The target is an ArsR family transcriptional regulator from Pseudomonas: MIENQDRTAASTICQLELETLIRAIAHVSRRNILLWLKEPLTNFPNQQYGQNLGICMSEITRRCALSQSTVSRHLAQLKEAGLLDMKQVGTFRFFKRNEKSIRRFQSMLAEHLGIPWYLKRS

The starting binder is a nanobody, numbered sequentially along its chain: QVQLQESGGGLVQAGGSLRLSCAGSGRSISEFWMAWFRQAPGKEREFVSSISPLSLLIVYRDSVKGRFTIARDNAANAVYLQMNSLKPEDTAVYYCAAYDPVYLEEYWGQGTQVTVSS

Folding the sequences together gives this model.
């Protein structure tokens, strides 16, 4: 009866990680932020310096056309899930996509949705 | 990066069994999609079986379903293909392949010959 509890602990942790990732993108604003940060030169042209660090919160807030507190909460949720990296320089916070985490998330989804990798040849 | 080495091939009579091994070295294969392919002389390489990183998605070519079983052993950093009820049409060079979805990289072994005599 108790034999499999230790083995299911690792599976439970994996399911919680996936749940957090799914919830992180279950809002249109958070999906838009991720998409806009994919093309930062195009989507944030007013930020001319520091783009190697990412896009600062004020530019993301301006594009979202939401309150700063709302955007801050969205960015925190994306960062907590591991989908964004944040770098702080002084009082400014810069955000960029974590591409490795996003690709890992895609692979986990594909596995759970039954989409195999190799279908390019029969 | 990662190197894949197949072993366990050989000559076997029809109806027999073989177990192929694919050992990874250099890196852990635990987060890779792993697959077996095979290629008979004069034919295109074809998919045989695959196993996802968490082993939640396992796929078989229809012609081997029920006869072949793929398994992952992360402690050994290896993947296996148990081949039962072998037929002459299973004769081929068998290749292990890996896909790293984080770095978008594919890796291939050198192959192991399987020959099934009637």
């Amino acid at each position: 009866m108790i034999e499999n509890q230790d083995r299911t602990a690792a599976s439970t942790i994996c399911q919680l990680e996936l749940e957090t990732l799914i919830r992180a993108i279950a809002h249109v604003s958070r999906r838009n932020i991720l998409l806009w940060l994919k093309e930062p030169l195009t989507n944030f042209p007013n930020q001319q310096y520091g783009q190697n660090l990412g896009i600062c919160m004020s530019e993301i807030t301006r594009r979202c056309a939401l309150s700063q507190s709302t955007v801050s909460r969205h960015l925190a949720q994306l960062k907590e899930a591991g989908l964004l990296d944040m770098k702080q320089v002084g009082t400014f916070r810069f955000f960029k996509r974590n591409e490795k985490s996003i690709r890992r998330f895609q692979s986990m989804l594909a596995e759970h949705l039954g989409i195999p990798w190799y279908l390019k040849r029969s | 990066q990662v190197q894949l080495q197949e072993s366990g091939g050989g000559l076997v009579q029809a109806g027999g069994s073989l177990r192929l091994s694919c050992a990874g070295s250099g890196r852990s294969i635990s987060e890779f999609w792993m697959a077996w392919f095979r290629q008979a002389p004069g034919k295109e390489r074809e998919f045989v079986s695959s196993i996802s990183p968490l082993s939640l998605l396992i796929v078989y070519r229809d012609s081997v379903k029920g006869r072949f079983t793929i398994a992952r052993d992360n402690a050994a950093n290896a993947v296996y293909l148990q081949m039962n009820s072998l037929k002459p049409e299973d004769t081929a060079v068998y290749y292990c392949a890996a896909y790293d979805p984080v770095y978008l990289e594919e890796y291939w072994g050198q192959g192991t010959q399987v020959t099934v005599s009637s």

All structures and binding effects here are computed predictions, with no experimental measurement behind them.

## Step 1: position 50

Q: Binder S50, in CDR2, grazes target Y118. Weaker or stronger: the binder with S to A at position 50?

A: Much weaker, by prediction, with no reliable pose. Such a light contact doesn't explain the loss.

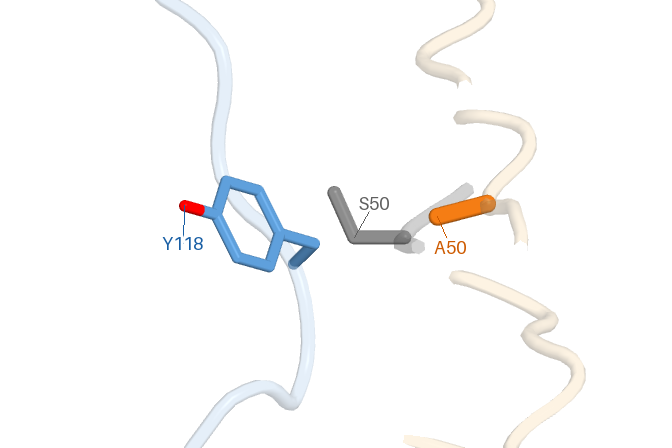
S to A at position 50 near target Y118, with the old side chain gray, the new one orange and target residues blue. In every panel, a dashed line is a polar contact in that particular model; only those that persist from model to model count as bonds in the text.

## Step 2: position 52

Q: Binder S52, in CDR2, hydrogen-bonds to and packs against target E111. Does S to R at position 52 strengthen the hold?

A: No, predicted binding gets far weaker, and the model cannot place the binder confidently. Arginine complements glutamate's charge but is probably too large here.

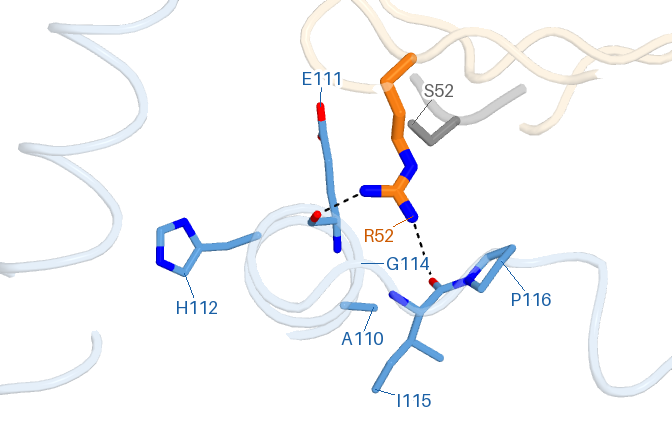
S to R at position 52, near target E111 and H112.

## Step 3: position 102

Q: Binder V102, in CDR3, touches target K100 and R104, and its backbone hydrogen-bonds to target R103. Will V to R at position 102 let the binder engage more strongly?

A: No, about as strongly in the model. Arginine makes the same contacts, and the parent keeps valine.

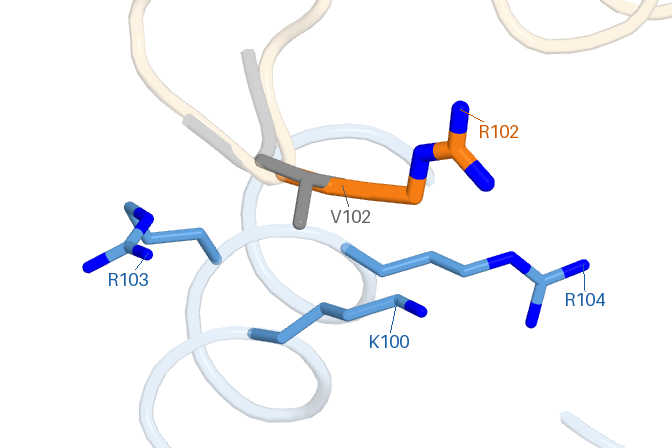
V to R at position 102, with target K100, R103 and R104.

## Step 4: position 99

Q: Binder Y99, in CDR3, rests against target W117. Weaker or stronger with Y to D at position 99?

A: Stronger, the model predicts, and this becomes the parent. D99 hydrogen-bonds to W117 and forms a salt bridge with target R121, while binder P101 and E106 gain contact with W117 and R121 respectively. A short acid seems to suit this positively charged spot.

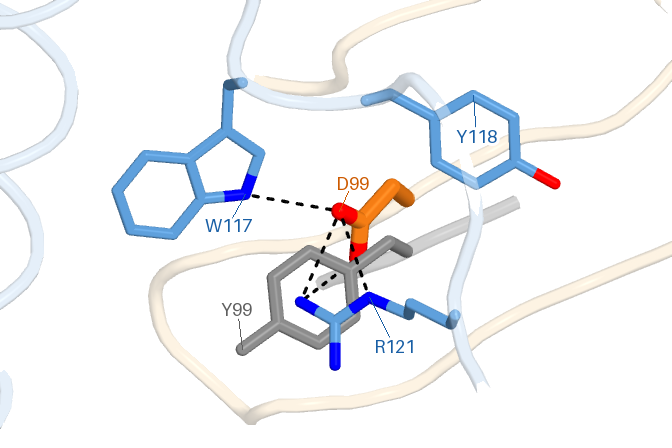
Y to D at position 99, with target W117, Y118 and R121.

## Step 5: positions 54 and 102

Q: Binder L54, in CDR2, contacts target C14 and E111, while binder V102 lies against target K100 and R104. Do L to F at position 54 and V to D at position 102 strengthen binding?

A: No, predicted binding falls sharply, leaving no dependable pose. The bulkier ring, the new charge or both could be responsible.

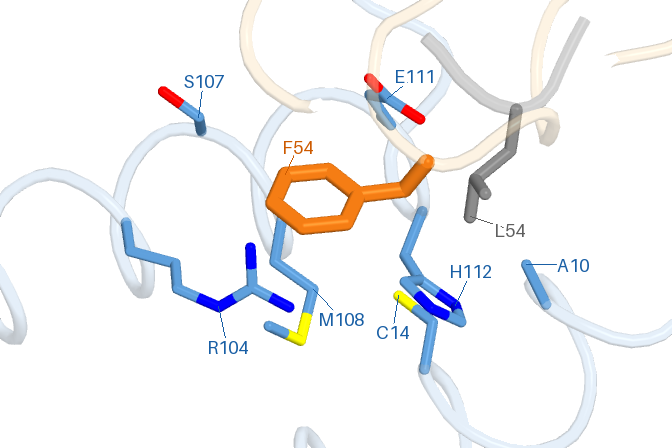
L to F at position 54, near target C14, E111 and H112.

## Step 6: position 33

Q: Binder W33, in CDR1, hydrogen-bonds to target S107 and covers A110, E111, P116 and W117. Will W to H at position 33 give stronger engagement?

A: No, it is predicted to be far weaker, with no clear pose. Histidine can hydrogen-bond, but its smaller ring probably cannot span this patch.

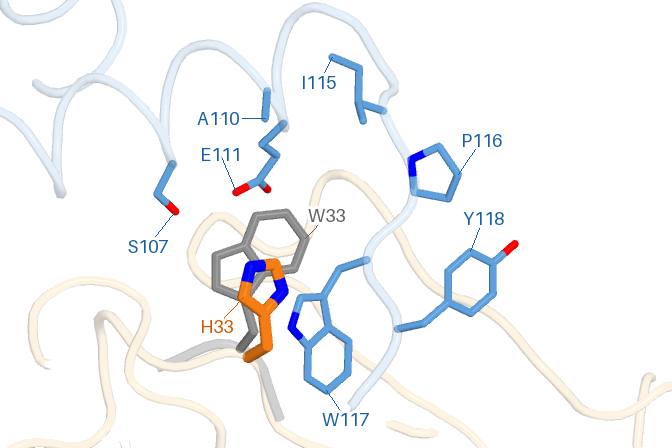
W to H at position 33, near target S107, A110, E111 and W117.

## Step 7: positions 97 and 104

Q: In CDR3, binder A97 has no steady target contact and binder L104 leans on target R103. Weaker or stronger with A to W at position 97 and L to E at position 104?

A: Stronger in the model, and both mutations join the parent. W97 packs against target Y118, and E104 adds a salt bridge to R103. Binder V59 loses contact with target P116, and binder E106 with target R121. The added packing and charge pairing plausibly outweigh those losses, though neither mutation can be credited alone.

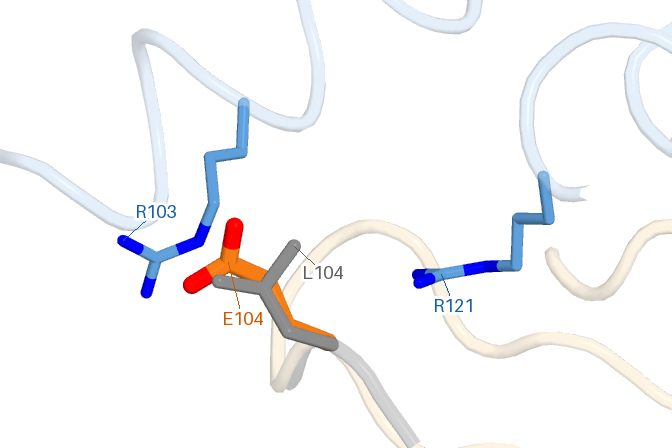
L to E at position 104, with target R103 and R121.

## Step 8: position 52

Q: Binder S52 hydrogen-bonds to target E111. Does S to A at position 52 strengthen the hold?

A: No, computed binding gets much weaker. A52 touches E111 without the hydrogen bond, and the pose shifts. Binder L57 leaves target I115, and binder E104 loses its salt bridge to target R103. A nonpolar methyl may be a poor neighbor for glutamate.

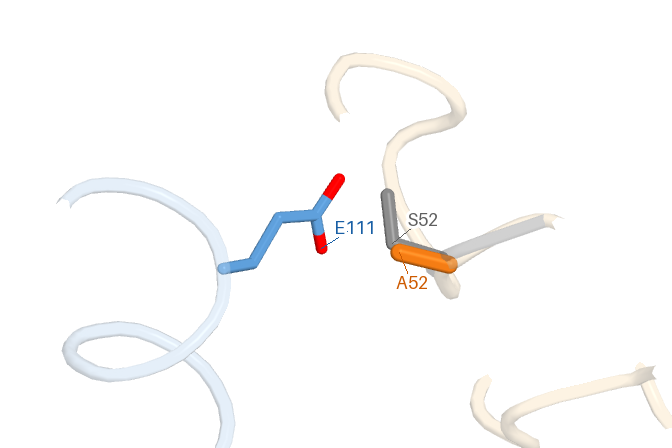
S to A at position 52, beside target E111.

## Step 9: position 105

Q: Binder E105, in CDR3, makes no lasting target contact. Will E to Q at position 105 let the binder engage more strongly?

A: No, about as strongly, by prediction. Q105 only brushes target R121, so the position seems peripheral. The parent stands.

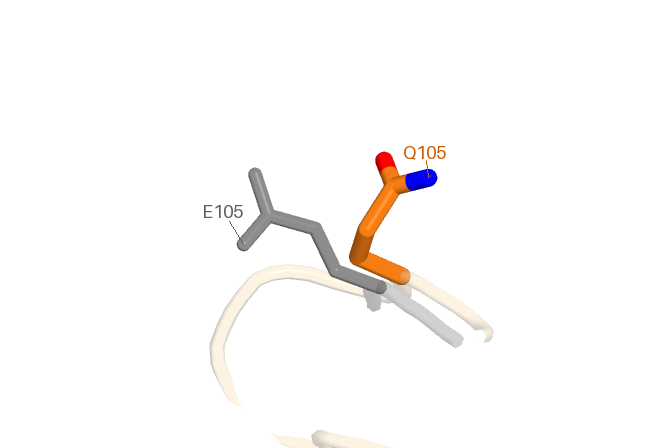
E to Q at position 105, with no target residue close enough to draw.

## Step 10: position 103

Q: Binder Y103, in CDR3, hydrogen-bonds to target K100 and packs against it. Weaker or stronger with Y to N at position 103?

A: Stronger, the model says, and the mutation carries forward. N103 keeps the hydrogen bond and gives up the packing. A compact polar group appears sufficient here, though the contacts don't explain the gain.

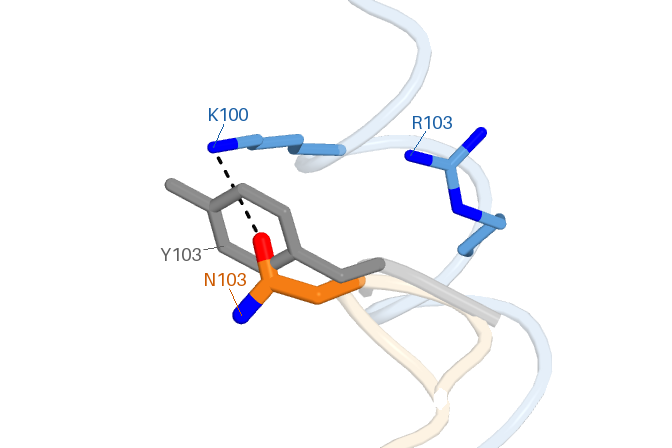
Y to N at position 103, with target K100 and R103.

## Step 11: position 52

Q: Binder S52 still hydrogen-bonds to target E111. Does S to G at position 52 strengthen binding?

A: No, predicted binding stays roughly where it was, so serine remains. G52 hardly reaches E111, but binder L57 now packs against that glutamate and hydrogen-bonds to it through the backbone. Glycine may leave room for compensation that alanine doesn't allow.

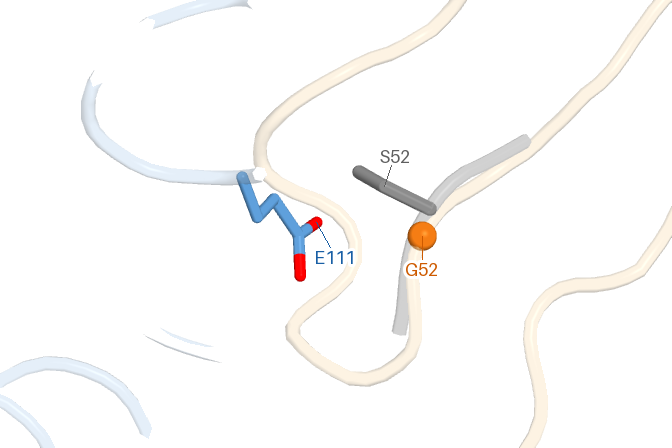
S to G at position 52, beside target E111.

## Step 12: positions 99 and 101

Q: Binder D99 contacts target W117 and R121. Binder P101, in CDR3, packs against target S107 and W117, with a backbone hydrogen bond to target R103. Will D to Q at position 99 and P to Q at position 101 give stronger engagement?

A: No, far weaker by prediction, and no convincing pose emerges. Losing aspartate's charge, proline's rigidity or both could explain it.

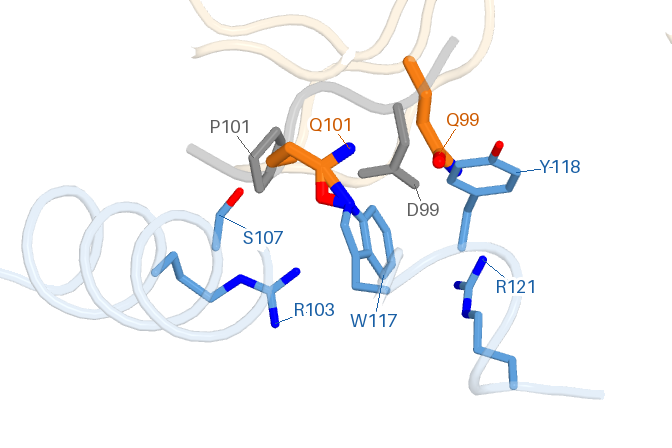
D to Q at position 99 and P to Q at position 101, near target S107, W117 and R121.

## Step 13: position 54

Q: Binder L54 touches target C14 and E111, and its backbone hydrogen-bonds to E111. Weaker or stronger with L to S at position 54?

A: Neither, in the model, and the parent keeps leucine. S54 retains the backbone bond and trades the packing for another hydrogen bond to E111, while binder D99 loses packing against target R121. These changes may roughly cancel.

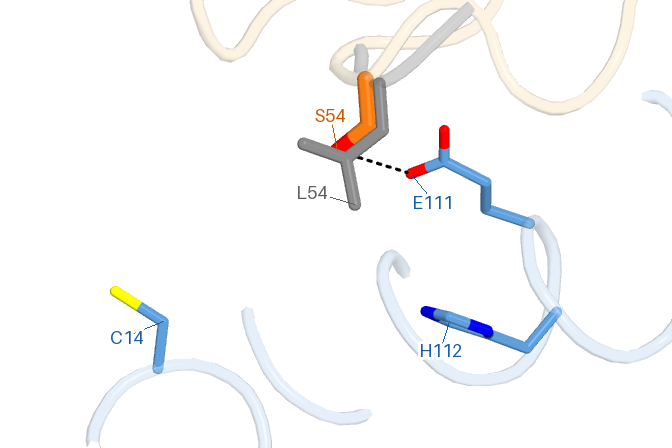
L to S at position 54, with target C14, E111 and H112.

## Step 14: positions 52 and 99

Q: Binder S52 hydrogen-bonds to target E111, and binder D99 pairs with target R121. Do S to K at position 52 and D to Q at position 99 strengthen the hold?

A: No, predicted binding gets much weaker, without a trustworthy pose. Lysine may crowd position 52, and glutamine cannot form a salt bridge, but their effects can't be separated.

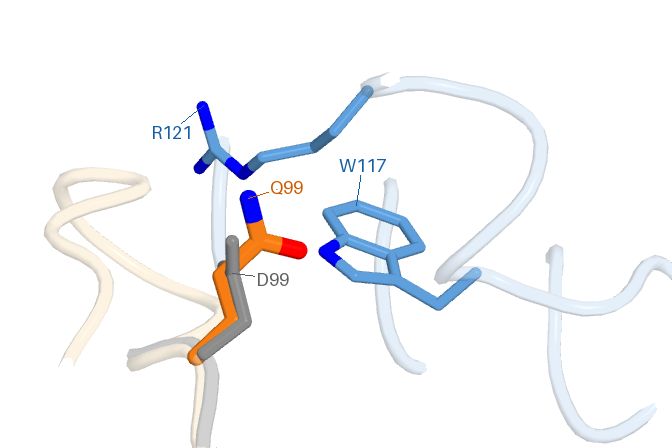
D to Q at position 99, laid onto the parent's pose near target W117 and R121.

## Step 15: position 101

Q: Binder P101 sits against target S107 and W117 and hydrogen-bonds to target R103 through its backbone. Will P to Q at position 101 alone give stronger engagement?

A: No, it is predicted to be much weaker. Q101 keeps those contacts and even adds a hydrogen bond to S107, although binder L56 loses touch with target H112. Proline's value may lie in shaping the loop. This mutation could by itself account for step 12.

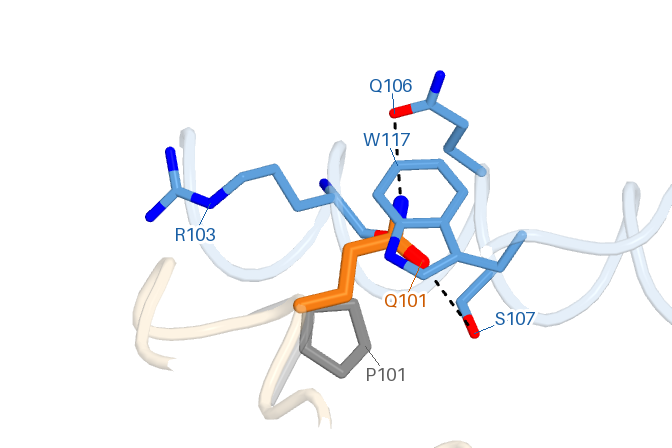
P to Q at position 101, with target R103, S107 and W117.

## Step 16: position 52

Q: Binder S52 nestles against target E111. Weaker or stronger with S to Y at position 52?

A: Far weaker in the model, which finds no reliable pose. Tyrosine offers a hydroxyl too, but on a ring that probably doesn't fit.

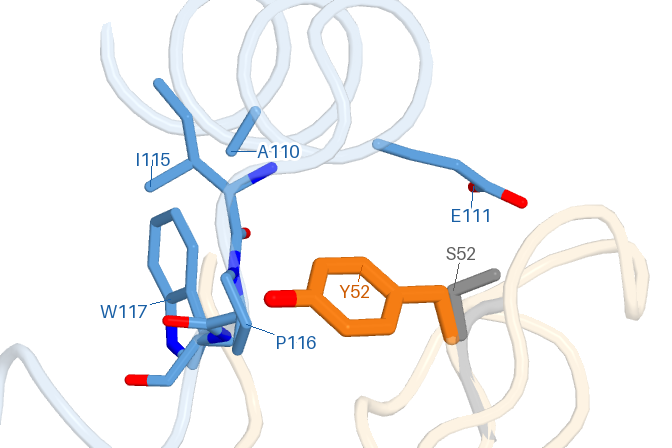
S to Y at position 52, laid onto the parent's pose near target A110, E111 and P116.

## Step 17: position 33

Q: Binder W33 hydrogen-bonds to target S107 and covers A110, E111 and W117. Does W to I at position 33 strengthen binding?

A: No, computed binding drops steeply, and the pose is uncertain. With histidine also faring badly, the site seems to need tryptophan's broad ring, perhaps along with its hydrogen bond.

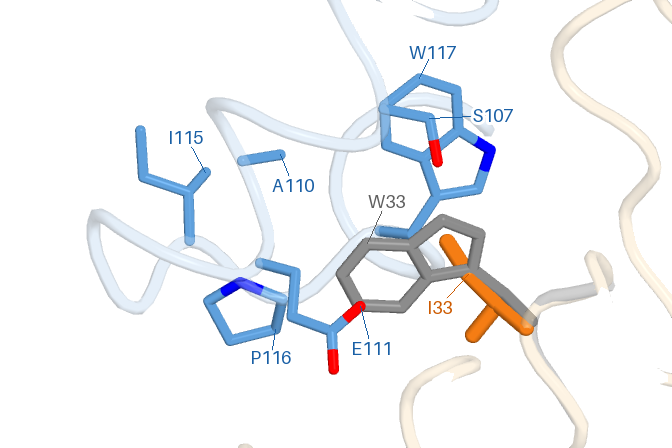
W to I at position 33, laid onto the parent's pose near target S107, E111 and W117.

## Step 18: position 99

Q: Binder D99 hydrogen-bonds to target W117 and forms a salt bridge with R121. Will D to P at position 99 let the binder engage more strongly?

A: No, far less strongly by prediction, with no settled pose. Proline's side chain can make neither bond and may distort the loop.

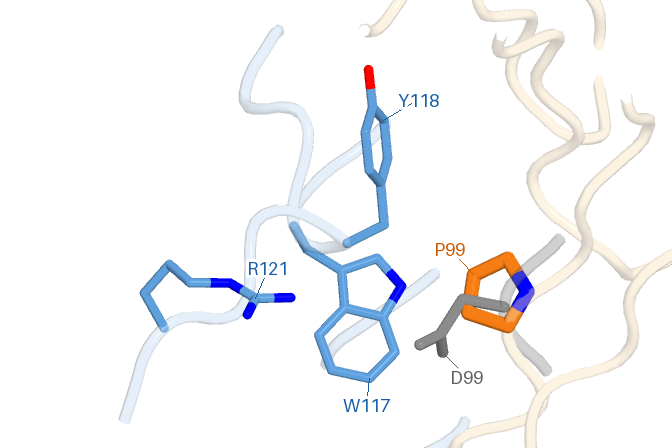
D to P at position 99, near target W117, Y118 and R121.

## Step 19: positions 31 and 102

Q: Binder E31, in CDR1, forms a salt bridge with target R104, and binder V102 packs against target K100 and R104. Weaker or stronger with E to H at position 31 and V to T at position 102?

A: Weaker, the model predicts. H31 only skims R104, T102 keeps its other contacts but leaves R104, and binder L56 loses target H112. A looser grip on R104 is a plausible cause, and either mutation could contribute.

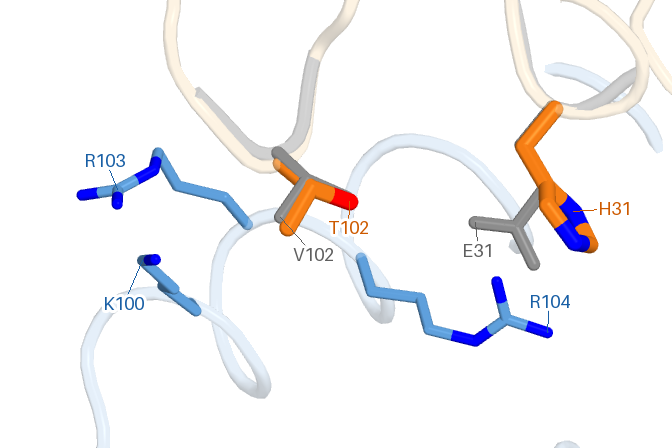
E to H at position 31 and V to T at position 102, with target K100, R103 and R104.

## What this target wants

The best design is the parent from step 10, carrying W97, D99, N103 and E104: QVQLQESGGGLVQAGGSLRLSCAGSGRSISEFWMAWFRQAPGKEREFVSSISPLSLLIVYRDSVKGRFTIARDNAANAVYLQMNSLKPEDTAVYYCWADDPVNEEEYWGQGTQVTVSS

It is predicted to bind far better than the starting nanobody, with moderate confidence in the modelled interface.

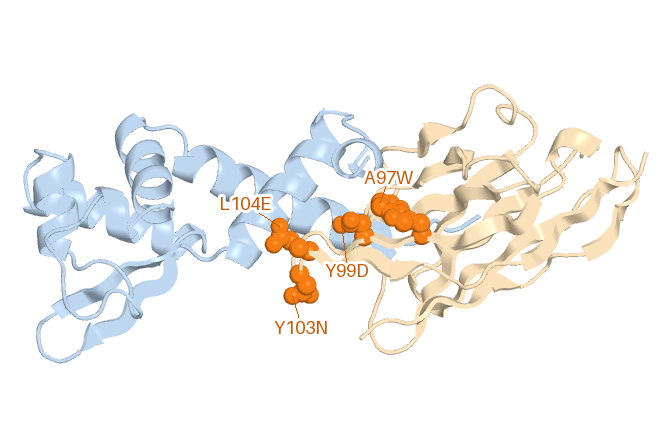
The final complex, with the target pale blue, the binder pale orange and side chains that differ from the start as orange spheres.

The predictions favor acids facing the target's arginines: binder D99 at R121, probably joined by E104 at R103 and E31 at R104. They prefer asparagine to tyrosine at binder position 103, opposite target K100. Binder W33 supplies a broad ring over target S107, A110, E111 and W117, and binder W97 may help by packing against target Y118.

Around target E111, the models favor binder CDR2's backbone hydrogen bonds and serine or glycine at position 52, where alanine and bulky residues fare badly. Binder positions 54, 102 and 105 tolerate serine, arginine and glutamine respectively, without gain. The predictions argue against shrinking the binder's W33, swapping its S50 for alanine, or giving up D99 or P101, even when a replacement adds a hydrogen bond.